The starting design is a 63-residue minibinder set against 5-aminolevulinate synthase from Glomeraceae, with its first helix and a central loop making most of the contact. Structures and binding effects described here are all model predictions, not experimental results.

Target: MQQINTRLLKNRLAQLDIPVVPNPSHIVPVLVGEAETCKIASDQLLREHGIYVQSINYPTVAKGEERLRITPTPGHNEKMADYLVNALETIWRKNGFKRVNDWKNLGGRAGVGTNAPNPKPIWTDSQLS

Starting design: PEEEIPFPGGYISKDQLKEILKRLKKNKEVYFWLDSEDQKEIFQALKQEAKKEGEPEIKIYFQ

Here is the predicted structure of the unmutated complex.
Amino acid sequence: MQQINTRLLKNRLAQLDIPVVPNPSHIVPVLVGEAETCKIASDQLLREHGIYVQSINYPTVAKGEERLRITPTPGHNEKMADYLVNALETIWRKNGFKRVNDWKNLGGRAGVGTNAPNPKPIWTDSQLS
Amino acid sequence: PEEEIPFPGGYISKDQLKEILKRLKKNKEVYFWLDSEDQKEIFQALKQEAKKEGEPEIKIYFQ
């Protein structure tokens, strides 16, 4: 149950290009990359969506690697995960927080942006060239 | 350290505690994405804040 919720979260966040830090455990870290911004994200999740997740800052992580720490539990379900994902997307959109592509363009951080999307294929059938 | 808990900046702020209490007083839900040990810590902090505000009865929604 817990591993299923972790997989659902990671997959759905990846579809939205929301920057999940690679992590083999059940914890789903979401890279924000700045201490005040990370606190704002945590505060907005609480105030606007009724969700509490911890913001994680220096010295627990290096400066520039500040992140939200999301810990699925056996009590969570798919509807709760969908609600969280939608809340995260809303906050990311409203505040213009960096997504995976943005991190890639900065050279990557904390394992984010090193799995940037492959370059757009050159039109392989050559119909447009 | 053994059992390293996020500090500083990983703490729930006093403002966040007050917001959670405000929602609970209005019978609104708060969804926590924390492990059980962190939830225990936050419950203790909420209980202390509620006592300061003269509201000793708090219901915390657990998933």

The binder's loop lies along the target's backbone, with Y31 hydrogen-bonding to target G50 and Y52, F32 to H76, and W33 to Y52 and T71. The W33 side chain settles into a largely hydrophobic pocket formed by target L9, V53, I70, P72, H76, M80, A81 and L84. Binder I12, F32, L34 and I42 surround target Y52.

On the binder's first helix, Q16 hydrogen-bonds to target S42 and D43, and joins E19 and I20 in covering target L46. Binder R23 bonds to the backbone of target R47, while salt bridges link binder E19 to R47 and binder D38 to target R69.

Each trial makes one or more swaps in the parent sequence, the best design up to that point.

## Trial 1: I42L

I42L, in the binder's second helix, leaves the modelled interaction about the same. Leucine rests against target Y52 as isoleucine does, and binder I20 now reaches that ring too. Either hydrophobic shape seems to serve, and the parent sequence stays.

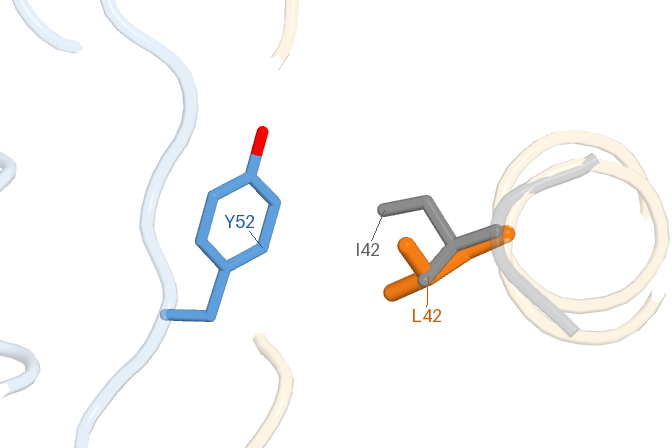
I42L beside target Y52, with the old side chain in gray, the new one in orange and target residues in blue. Throughout, dashed lines are the polar contacts of just the one model drawn; the discussion ignores those that don't recur across predictions.

## Trial 2: E29D

With E29D, the modelled interaction is essentially unchanged. Both acids only graze target G50 from the binder's loop, so length probably matters little. Binder G9 gains a backbone bond to target Q54, and binder Q63 leaves target M80. The swap is not kept.

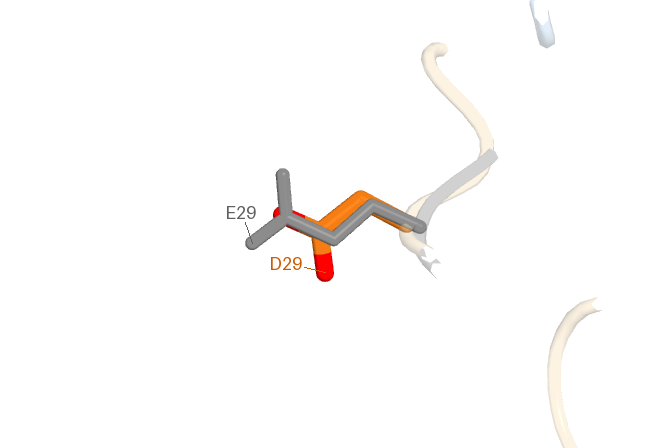
E29D, with no target residue near enough to draw.

## Trial 3: G9N, F32L, D35S

Together, G9N, F32L and D35S strengthen the modelled interaction and give a new parent sequence. Binder N9 gains a backbone hydrogen bond to target R69, and binder Y11 gains one to target Q54. L32 preserves phenylalanine's contacts with target Y52 and H76, while S35 stays peripheral.

The new bonds may outweigh the packing lost at binder L34, I42 and Q63, but no single swap can take the credit.

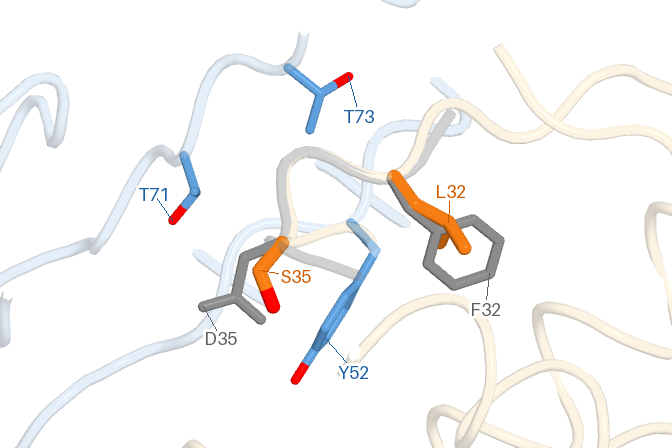
F32L and D35S with target Y52, T71 and T73.

## Trial 4: Q16R, E19L, Q39E

The modelled interaction gets weaker with Q16R, E19L and Q39E. Binder R16 forms a salt bridge with target D43, but leaves L46 and brings positive charge near target K39. L19 retains packing but cannot bridge to target R47, and binder E39 sits clear of the target.

Binder E2 also loses a salt bridge to target K39. These costs plausibly exceed the gain, and the swaps are dropped.

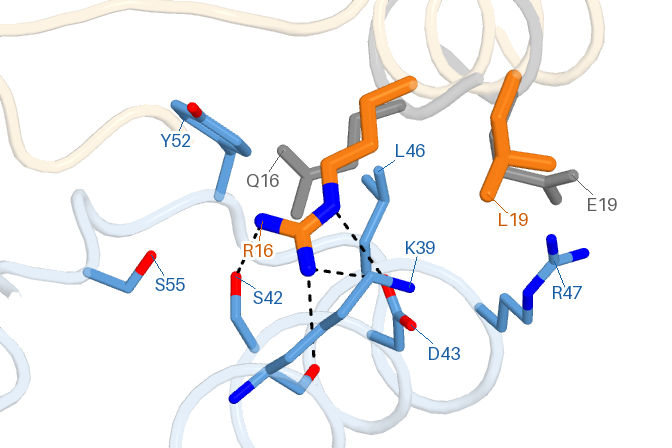
Q16R and E19L with target K39, S42, D43, L46 and R47.

## Trial 5: N9Y, E29S, L34F

N9Y, E29S and L34F make the modelled interaction far weaker and are discarded. No reliable placement emerges, so the new contacts are unknown. In the parent sequence, N9 bonds to target R69 and L34 touches target Y52; bulky rings might disturb either spot.

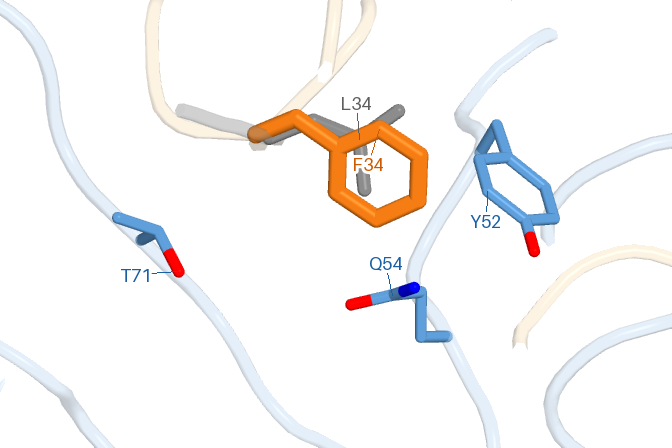
L34F with target Y52, Q54 and T71.

## Trial 6: F7H, Q16H, Y31M

Combining F7H, Q16H and Y31M weakens the modelled interaction, so the parent sequence stands. Binder H7 makes no lasting contact, H16 keeps the bond to target D43 but not S42, and M31 holds its backbone bonds while losing target I51. The target contacts of binder E2, N9 and Y11 also disappear, suggesting a loosened N-terminal segment.

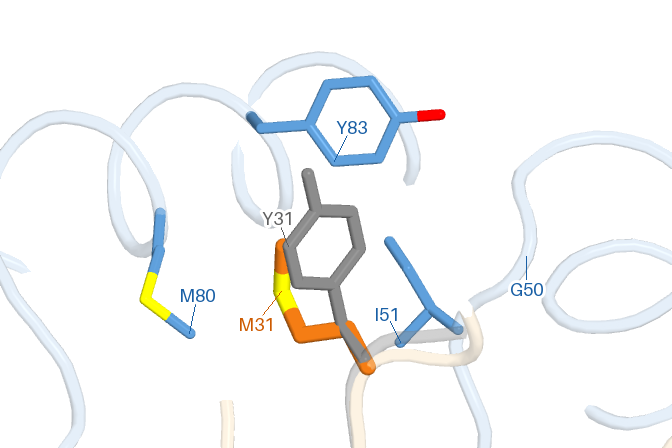
Y31M with target G50, I51, M80 and Y83.

## Trial 7: E2S, N9Q, G10A, S35D

After E2S, N9Q, G10A and S35D, the modelled interaction is much weaker. Serine cannot replace binder E2's salt bridge to target K39, and the backbone bonds from binder positions 9 and 11 to target R69 and Q54 vanish. A10 and D35 remain marginal contacts. Asparagine and glycine favor tight turns, so replacing them may distort this loop. None is kept.

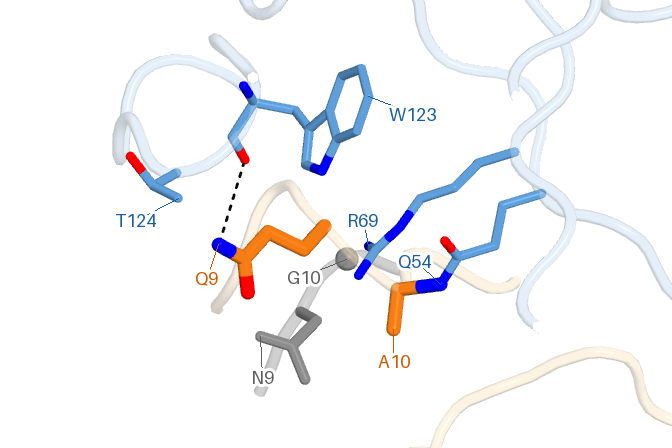
N9Q and G10A with target Q54, R69, W123 and T124.

## Trial 8: E29D

Tried on the current parent sequence, E29D makes no real difference to the modelled interaction. Either acid again just brushes target G50, consistent with a position outside the working interface. Glutamate stays.

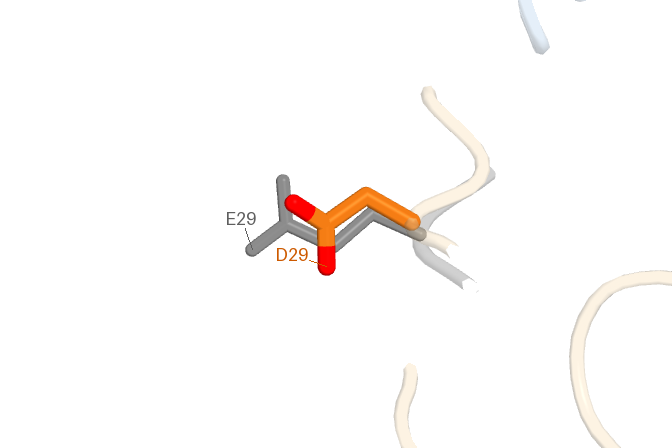
E29D, with no target residue within drawing range.

## Trial 9: S13R

S13R makes the modelled interaction stronger and enters the parent sequence. Serine, on the binder's second strand, has no persistent contact, whereas arginine reaches across to form a salt bridge with target D43 and lie against target K39.

Those gains apparently outweigh its nearness to positive target K39 and R47, and the approach of binder D15 to the likewise negative D43.

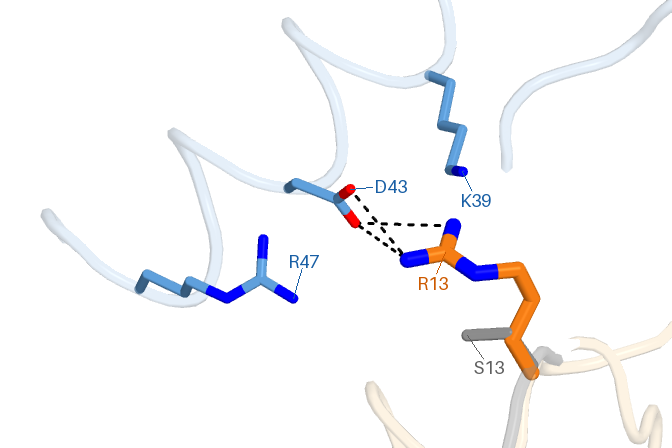
S13R with target K39, D43 and R47.

## Trial 10: E19M

The modelled interaction holds level with E19M, which is not adopted. In this parent sequence, E19 leans on target L46 and R47 without its original salt bridge, and methionine does likewise. Packing seems to matter more than charge here.

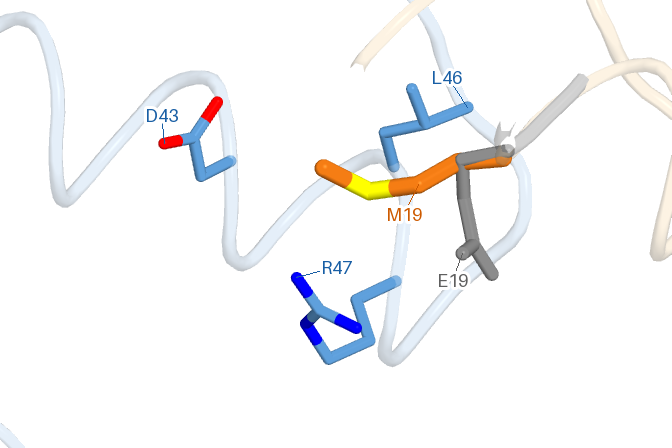
E19M with target D43, L46 and R47.

## Trial 11: Y11S, I12V, S35I

Y11S, I12V and S35I sharply weaken the modelled interaction and are set aside. The binder has no dependable position to inspect. In the parent sequence, Y11 makes backbone bonds to target Y52 and Q54, and I12 touches Y52. Shrinking both may undermine the strand, though isoleucine near target T71 could also contribute.

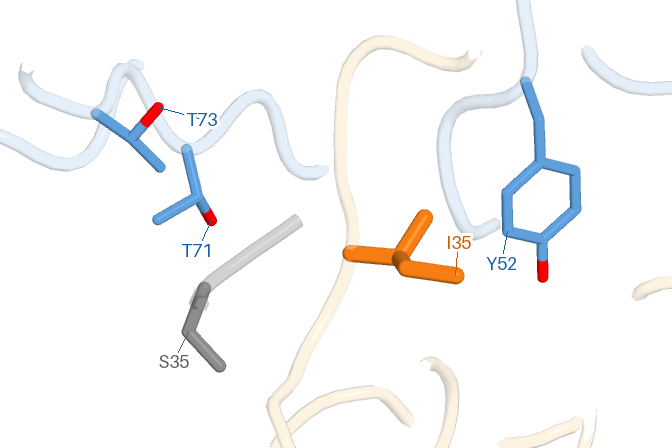
S35I with target Y52, T71 and T73, the variant laid onto the earlier design's pose.

## Trial 12: F7V, I12Y, Y31F

With F7V, I12Y and Y31F, the modelled interaction gets weaker. Binder V7 largely loses target Q54, Y12 largely loses target Y52, and Y11's backbone bond to Y52 breaks. F31 keeps its contacts apart from target I51. Poorer fit around the binder's strand is a plausible cause, and the parent sequence stays.

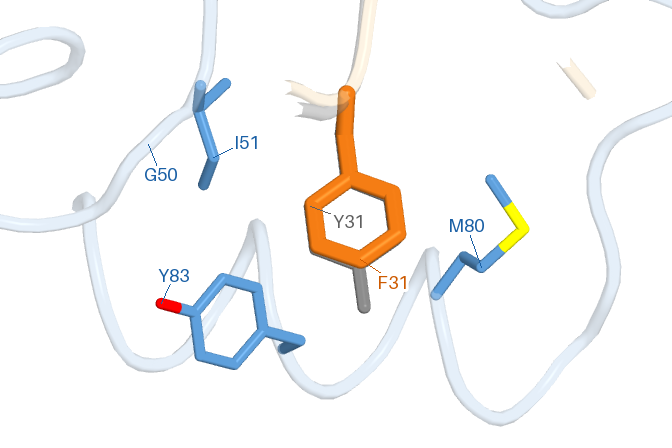
Y31F with target G50, I51, M80 and Y83.

## Trial 13: I12G, D38E, Q63W

A large drop in the modelled interaction follows I12G, D38E and Q63W. Glycine removes binder position 12's packing against target Y52, and binder N9 and Y11 lose their bonds to target R69 and Q54. The longer E38 forms a salt bridge with R69, and W63 retains target M80, but these evidently cannot compensate. All are dropped.

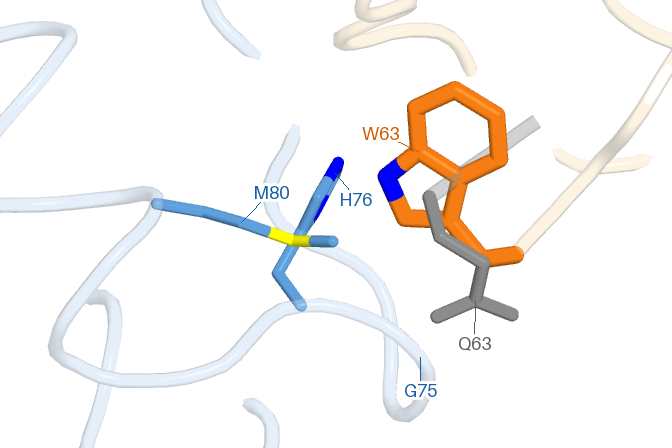
Q63W with target G75, H76 and M80, the old binder laid onto the new pose.

## Trial 14: Y31F

On its own, Y31F leaves the modelled interaction much as it is and is not retained. Phenylalanine loses target I51 but preserves the backbone bonds and the packing against target M80 and Y83. The hydroxyl looks dispensable, which points to the other swaps in trial 12.

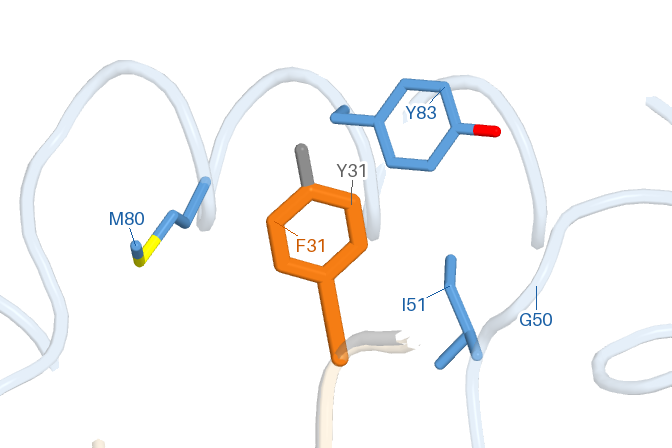
Y31F beside target G50, I51, M80 and Y83.

## Trial 15: I12F

I12F weakens the modelled interaction, so isoleucine stays. The ring still meets target Y52, yet neighboring binder Y11 loses its backbone bond to that residue. Hydrophobicity alone seems insufficient: isoleucine's shape may hold the strand where that bond can form.

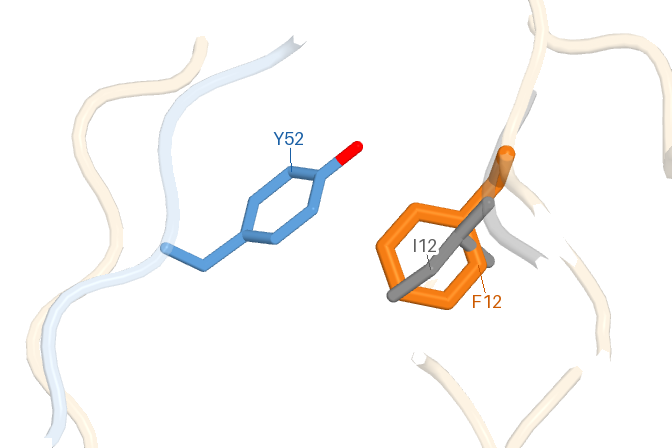
I12F beside target Y52.

## Trial 16: G10L

The modelled interaction weakens under G10L, and glycine remains. Leucine itself hardly reaches the target, but binder N9 shifts its backbone bond from target R69 to Q54, and binder Y11 loses Q54. As with alanine earlier, a side chain here may prevent the backbone shape these bonds need.

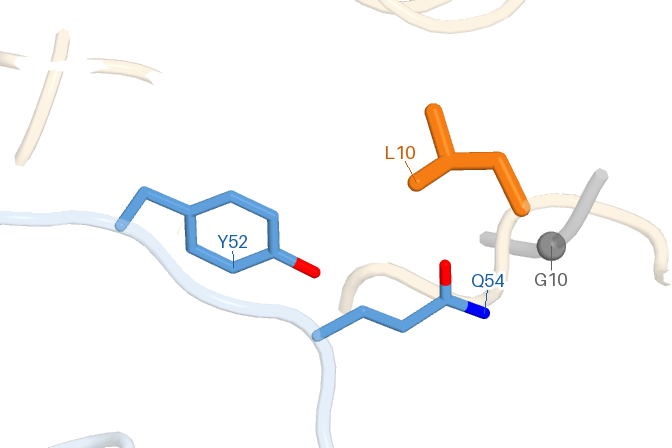
G10L with target Y52 and Q54.

## Trial 17: F7M, Y31F, S36E, Q39K

F7M, Y31F, S36E and Q39K yield a stronger modelled interaction and become the parent sequence. Binder M7 and F31 reproduce their predecessors' contacts, while binder E36 and K39 only skim target T73. Binder I42 regains target Y52, but the contacts otherwise do little to explain the gain. Y31F alone is neutral, and the remaining swaps are not separated.

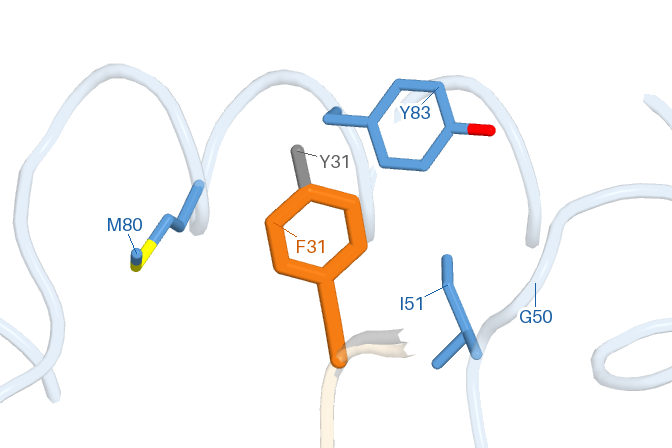
Y31F among target G50, I51, M80 and Y83.

## Trial 18: R13N, I20Q, L34Q

R13N, I20Q and L34Q leave the modelled interaction far weaker and are not carried forward. No trustworthy arrangement is found. Asparagine cannot make binder R13's salt bridge to target D43, and polar glutamines replace hydrophobic side chains facing target L46 and Y52. Any of these could be responsible.

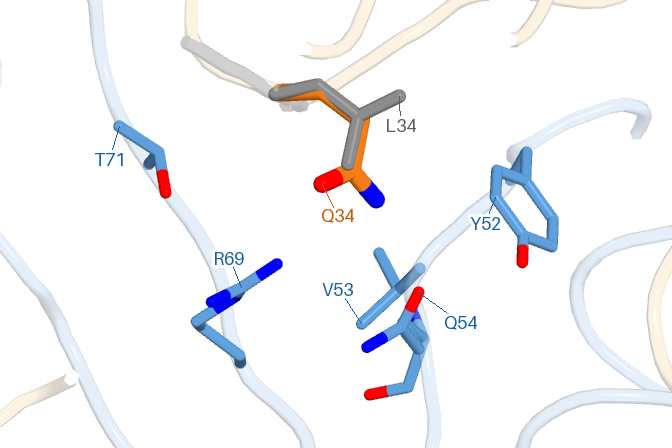
L34Q with target Y52, V53, Q54, R69 and T71.

## Trial 19: I12L, L34W, K39E

With I12L, L34W and K39E, the modelled interaction is weaker, and the parent sequence stands. Binder L12 still touches target Y52, W34 adds a hydrogen bond to target Q54, and E39 loses its slight contact. However, binder Y11 and I42 lose Y52, and binder W33 loses target V53, suggesting that the central fit has shifted.

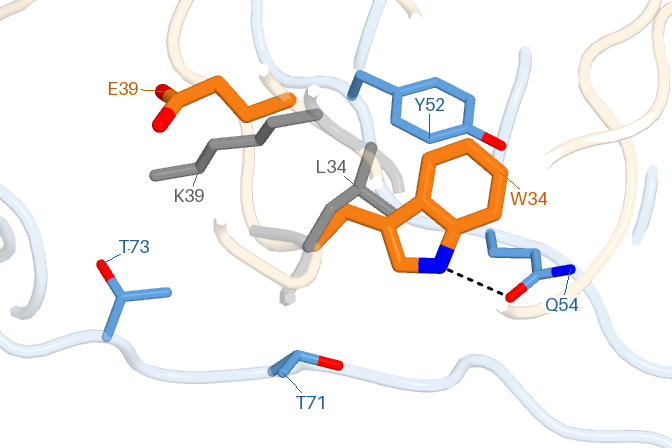
L34W and K39E with target Y52, Q54, T71 and T73.

## What the target wants

The best design comes from trial 17, with a confidently predicted interface and a far stronger modelled interaction than the start. It carries F7M, G9N, S13R, Y31F, F32L, D35S, S36E and Q39K.

Final design: PEEEIPMPNGYIRKDQLKEILKRLKKNKEVFLWLSEEDKKEIFQALKQEAKKEGEPEIKIYFQ

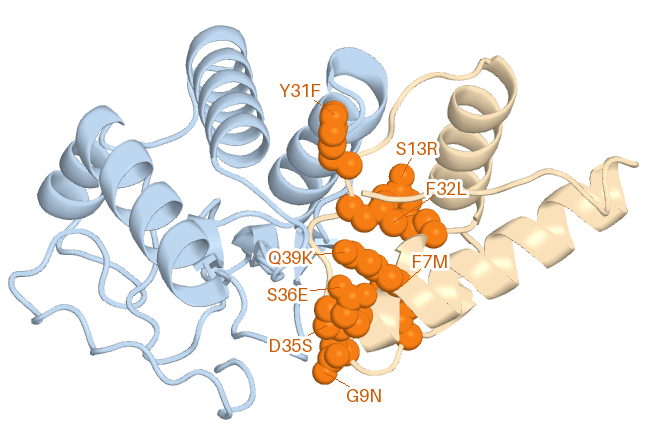
The final complex, with the target pale blue, the binder pale orange and side chains that differ from the start as orange spheres.

The predictions favor backbone pairing by binder residues 31 to 33, with tyrosine or phenylalanine at 31 and W33 in the hydrophobic pocket, although W33 is never varied. They also favor bonds from binder N9 and Y11 to target R69, Y52 and Q54, apparently supported by glycine at 10 and isoleucine at 12.

Around target Y52, moderate hydrophobic side chains fare best at binder 32, 34 and 42. Against the target's helix, the preferred set is R13 for D43, Q16 for S42 and D43, and I20 for L46, though evidence for 16, 20, 32 and 34 comes only from combined swaps. Binder positions 19 and 29 show some tolerance.

The predictions argue against a side chain at binder 10, a ring at 12 and, less certainly, bulky or polar replacements at 34. Above all, they disfavor trading backbone hydrogen bonds for an extra side-chain contact.